The target is a GTA-gp10 family protein from Bacillaceae. Its binding site is largely helical, with a nonpolar patch beside a stretch rich in glutamate.

Target sequence: MAKTANKERGESKLVLGEKEYTLRYDLNALVELEEKLGVPLSEMGKIQITIKNVRSMLWAGVIHQEPEITEREIGSYVDMENMEEVQTAITGAFSKVSTKN

Starting minibinder, 93 residues: SNALDDLYFFLILNNLLYLLKALKVPPVEEIGEKLFEYGKKNPDAFYKDFDEYLEKYEKIKEESKGESKKERKEKLKKARNEFIKKVIKKAQQ

All structures and changes in binding described here were computed, not measured.

At the start, binder helix 1 laid Leu7, Tyr8 and Leu11 around target Phe94. Helix 3 ran along the target from Thr88 to Val97, and helix 4 offered positive charges to target Glu81 and Glu84. Each round applied one or two swaps to the current lead, the best design so far.

## Round 1: F10S

With F10S in helix 1, predicted binding was weaker. Phe10 had rested against target Gly45, whereas serine hydrogen-bonded to that residue's backbone. Glycine leaves a flat surface that a ring can cover, and the bond probably did not repay the lost coverage.

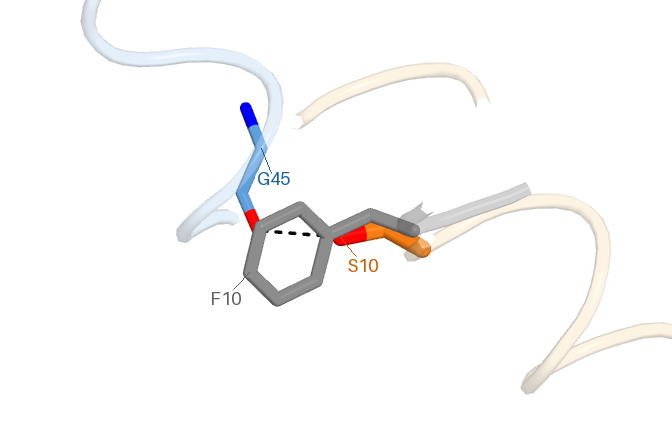
F10S beside target Gly45, with the old side chain gray, the new one orange and the target blue. These views use one predicted model apiece and draw its polar contacts as dashes; the text counts only contacts that most of the models share.

## Round 2: K73Y

The modelled interface deteriorated after K73Y in helix 4. Lys73 had formed a salt bridge with target Glu81, while tyrosine found no lasting partner. Losing the charge pair likely explained the decline.

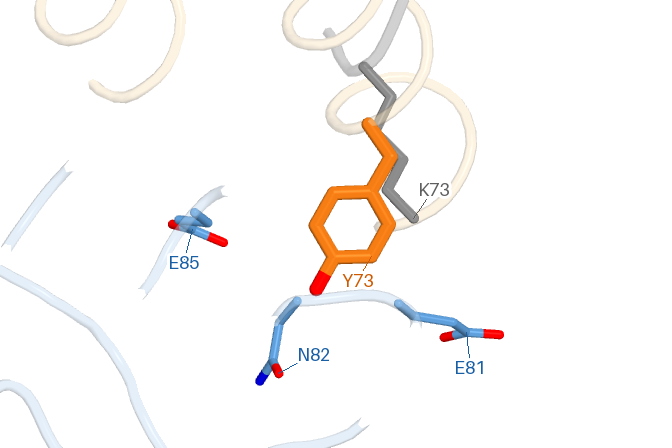
K73Y with target Glu81, Asn82 and Glu85.

## Round 3: Y53G

Y53G, in helix 3, was far inferior by the score. Tyr53 had only grazed target Thr88, yet with glycine the binder could not be placed reliably. So slight a contact did not explain so large a loss.

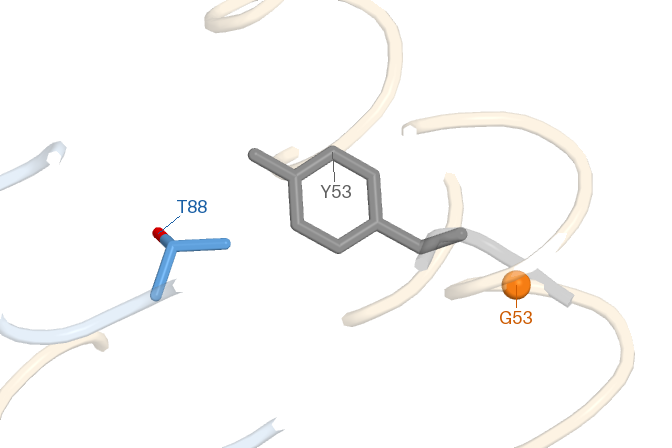
Y53G near target Thr88.

## Round 4: Y8R

Y8R in helix 1 made predicted binding much weaker. Tyr8 had lain against target Thr91, Phe94 and Ser95, and the arginine variant gave no dependable complex. A flexible, charged chain was presumably a poor substitute for a ring on this uncharged surface.

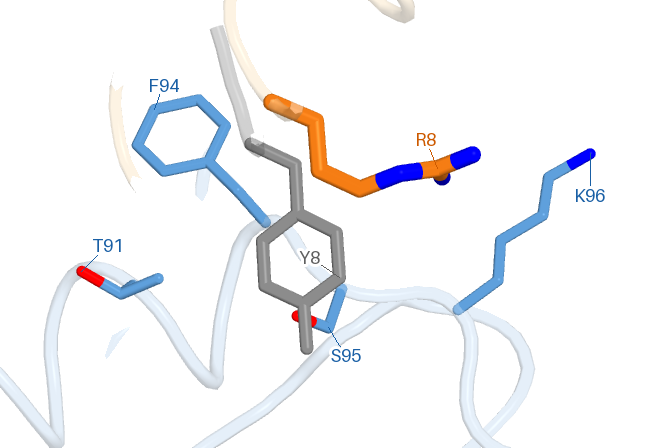
Y8R with target Thr91, Phe94, Ser95 and Lys96.

## Round 5: L54I

L54I in helix 3 left predicted binding about the same. Both isomers sat against target Gly92, suggesting that the spot tolerated either branching pattern. The swap was not kept.

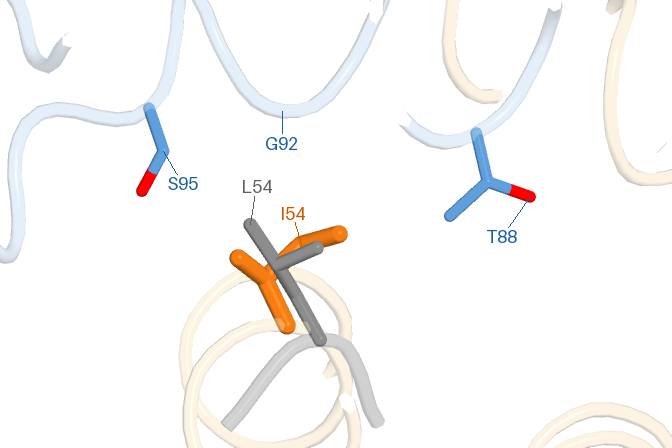
L54I among target Thr88, Gly92 and Ser95.

## Round 6: Y53A

Under Y53A, the modelled interface deteriorated sharply. As with glycine, no trustworthy bound arrangement emerged. Alanine favors helices, so glycine's flexibility alone could not account for both results. The Tyr53 ring, though marginal against target Thr88, may have supported the binder's own fold.

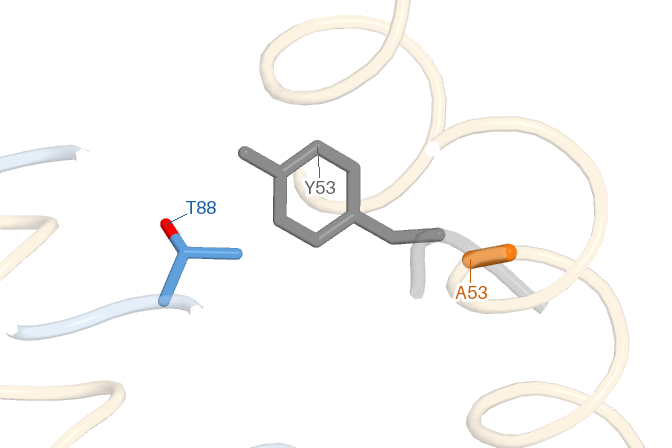
Y53A near target Thr88.

## Round 7: Y8T

Predicted binding was far weaker with Y8T, and the binder's placement became uncertain. Threonine retained a hydroxyl but was probably too short to span target Thr91, Phe94 and Ser95 as tyrosine had.

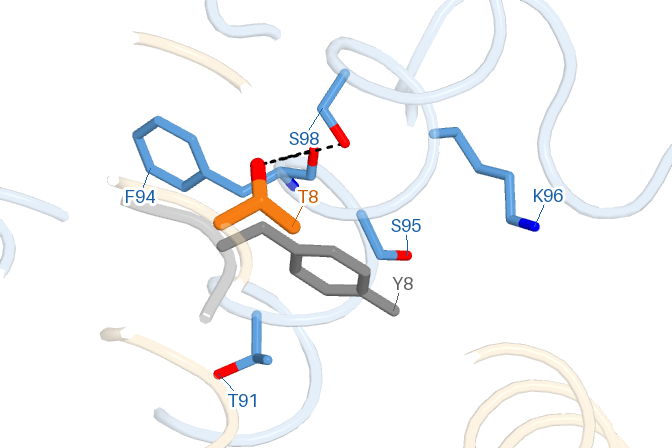
Y8T facing target Thr91, Phe94 and Ser95.

## Round 8: L11W

The helix 1 swap L11W proved much inferior by the score. Leu11 had nestled among target Met57, Thr91 and Phe94, and with tryptophan no convincing complex formed in the model. The double ring was likely too bulky for that space.

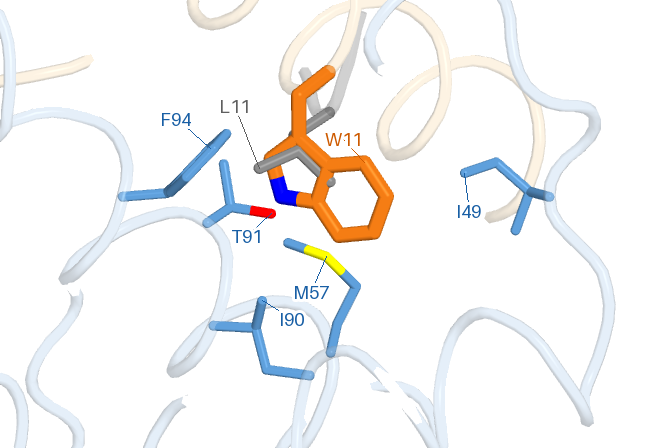
L11W among target Met57, Thr91 and Phe94.

## Round 9: Y8Q

Y8Q caused the modelled interface to deteriorate severely, leaving the binding geometry unresolved. Glutamine could hydrogen-bond, but like arginine and threonine it lacked the aromatic face that seemed to suit target Phe94.

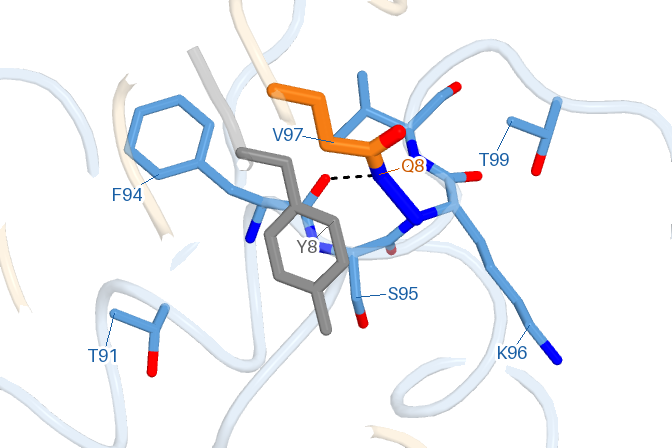
Y8Q beside target Thr91, Phe94 and Ser95.

## Round 10: L7F and Y8Q

Together, L7F and Y8Q gave much weaker predicted binding. Binder Leu7 had touched target Met44 and Phe94, but the new complex was too uncertain to interpret. Y8Q had fared very badly alone, so this showed only that phenylalanine did not rescue it.

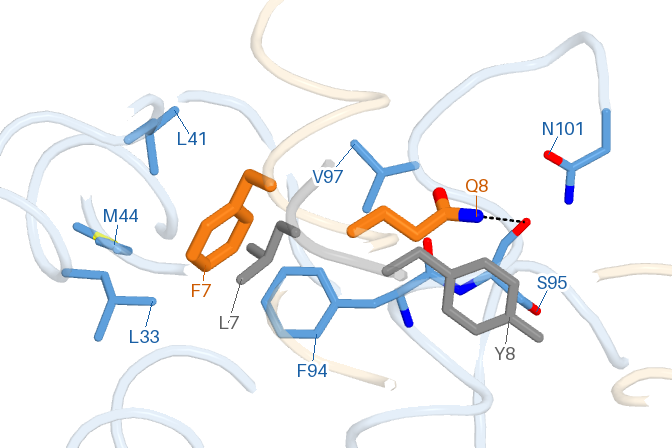
L7F and Y8Q with target Leu41, Met44, Phe94 and Ser95.

## Round 11: Y57R

With Y57R in helix 3, predicted binding was stronger, and this design replaced the start as the current lead. Arginine preserved tyrosine's contact with target Thr88 and added a salt bridge to target Glu85. Its long stem and charged tip apparently served both purposes. Binder Leu4 and Asn15 also gained contacts, which may have contributed.

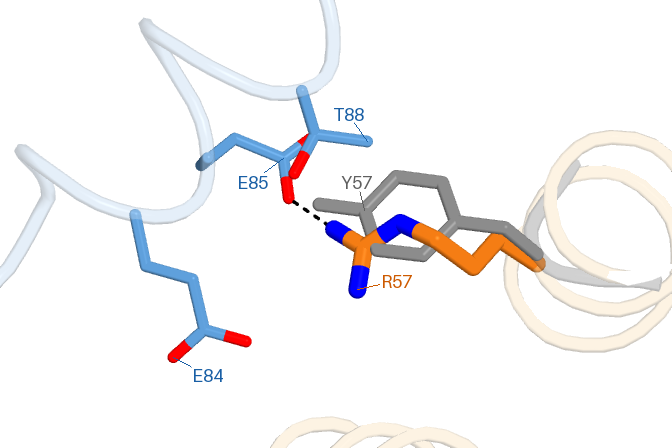
Y57R with target Glu84, Glu85 and Thr88.

## Round 12: Y8H and R57N

Pairing Y8H with R57N produced a design far inferior by the score. Histidine stayed against target Phe94 and Ser95 and hydrogen-bonded to the Phe94 backbone, but lost Thr91. Asparagine gave up the bridge to target Glu85 and scarcely reached Thr88. Either loss could have mattered, and their shares could not be separated.

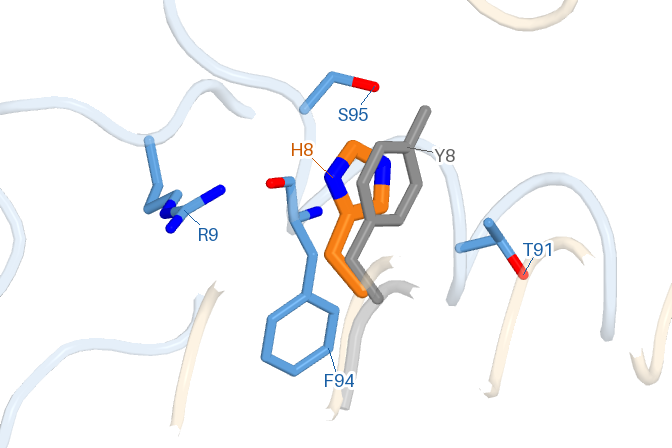
Y8H with target Arg9, Thr91, Phe94 and Ser95.

## Round 13: A22K

The modelled interface improved with A22K in helix 1, which joined Y57R in the current lead. Alanine had made no persistent contact, whereas lysine reached target Glu84. The new salt bridge probably helped because it came without sacrificing an existing contact.

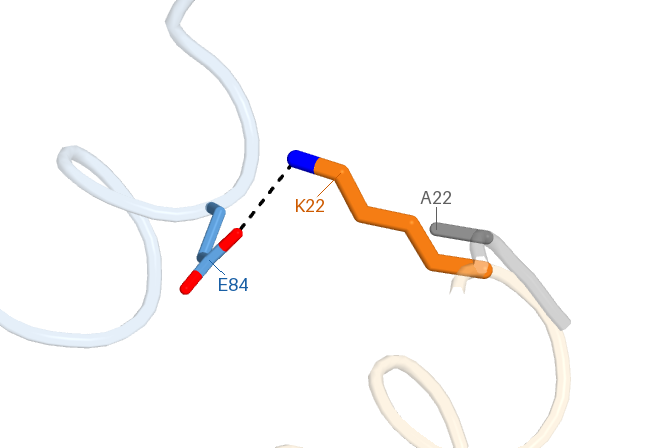
A22K beside target Glu84.

## Round 14: N15L and L19I

The helix 1 pair N15L and L19I was superior by the score, and both swaps were carried forward. Asn15 had hydrogen-bonded to target Thr88, Thr91 and the Gln87 backbone; leucine instead leaned on Gln87 and Thr88. Binder residue 19 touched target Glu84 before and after. Burying a polar group costs its bonds to water, so nonpolar contact may have been the better trade, though neither swap was tested alone.

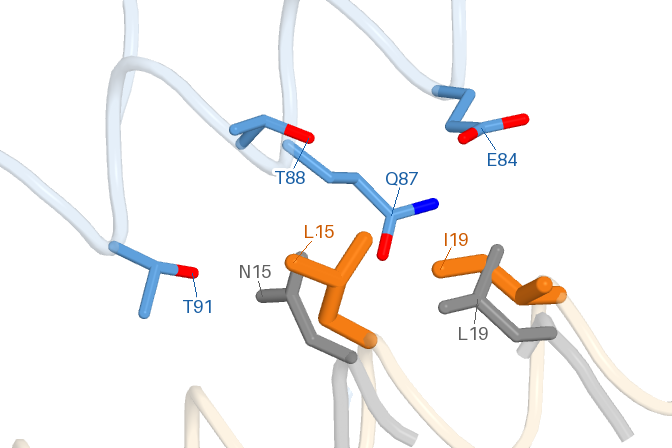
N15L and L19I with target Glu84, Gln87, Thr88 and Thr91.

## Round 15: L11E

After L11E, predicted binding was weaker. Glutamate still met target Thr91 and Phe94 and hydrogen-bonded to Gln87, but lost Met57. Binder Ala3 and Leu4 also shed contacts. Placing a charge in largely nonpolar surroundings likely cost more than the new bond returned.

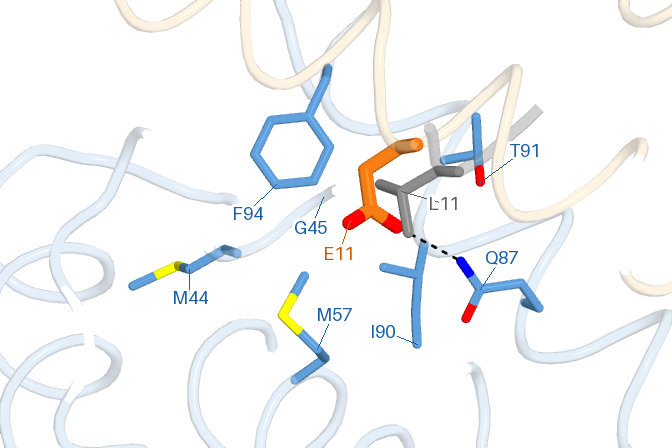
L11E among target Met57, Gln87, Thr91 and Phe94.

## Round 16: E55T

E55T in helix 3 was roughly level by the score and was not adopted. Glu55 had hydrogen-bonded to target Asn101, while threonine made no regular contact. That bond, to the last and possibly mobile residue of the target chain, seemed to be worth little.

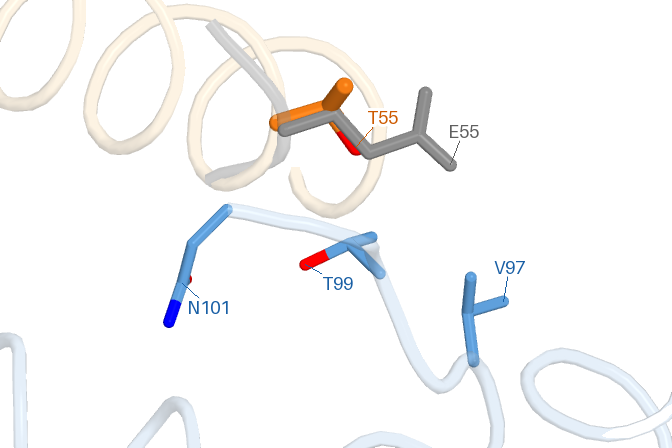
E55T near target Val97, Thr99 and Asn101.

## Round 17: F10I and R80Y

When F10I and R80Y were combined, the modelled interface deteriorated greatly. Isoleucine maintained contact with target Gly45. In helix 4, tyrosine still lay against target Glu84 but could not form arginine's salt bridge. The missing charge was a plausible cause, but so was the missing ring at binder position 10.

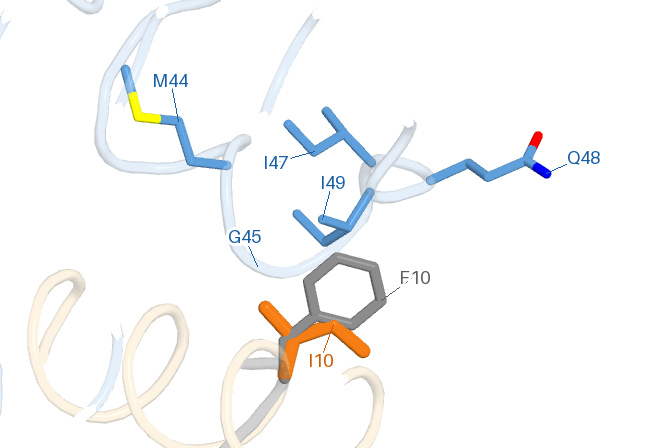
F10I with target Met44, Gly45 and Ile49.

## Round 18: L11Y

L11Y left predicted binding weaker than for the current lead. Tyrosine touched target Met57, Thr91 and Phe94 just as leucine had, so these contacts did not explain the drop. Binder Leu4 lost target Leu41, hinting that the larger, more polar side chain shifted the helix.

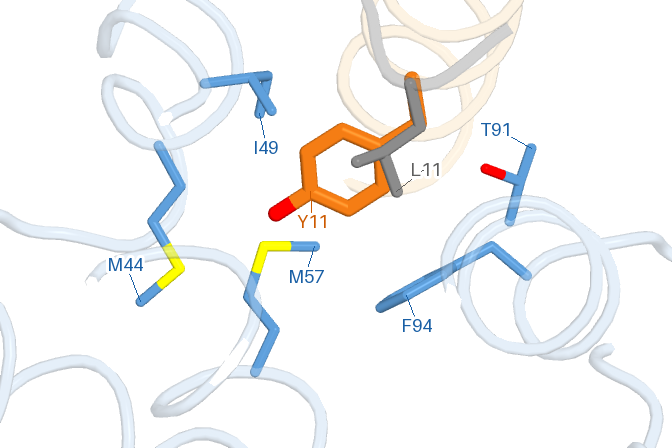
L11Y among target Met57, Thr91 and Phe94.

## The final design and the target's preferences

The best design came from round 14. It carried N15L, L19I, A22K and Y57R, was far superior to the start by the score, and had a confidently modelled interface.

Final sequence: SNALDDLYFFLILNLLLYILKKLKVPPVEEIGEKLFEYGKKNPDAFYKDFDEYLEKREKIKEESKGESKKERKEKLKKARNEFIKKVIKKAQQ

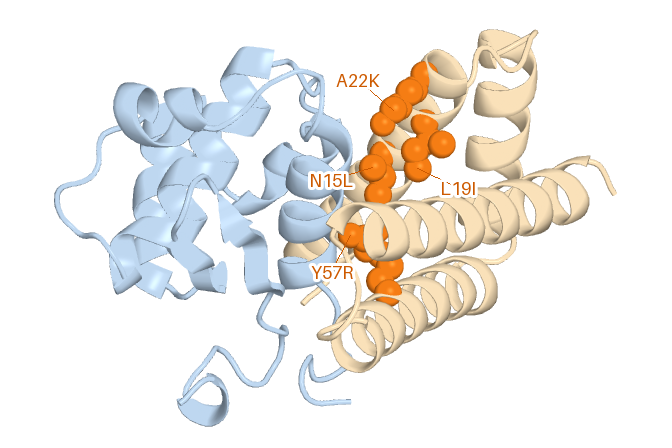
The whole final complex, with the target pale blue, the binder pale orange and side chains that differ from the start as orange spheres.

The predictions favored a largely nonpolar face on binder helix 1: tyrosine at 8 and leucine at 11 against target Phe94, flanked by binder Leu4 and Leu7, with phenylalanine at 10 over target Gly45. Leucine at 15 and isoleucine at 19 were favored as a pair.

Along the acidic stretch, they favored long, positive side chains. Binder Lys22 and Arg80 paired with target Glu84, binder Arg57 and Lys61 with target Glu85, and binder Lys73 with target Glu81.

Binder positions 54 and 55 each tolerated the swap tried. The changes to avoid, by these predictions, were removing the ring at 8 or 53, adding bulk or charge at 11, and giving up positive charges that faced the target's glutamates.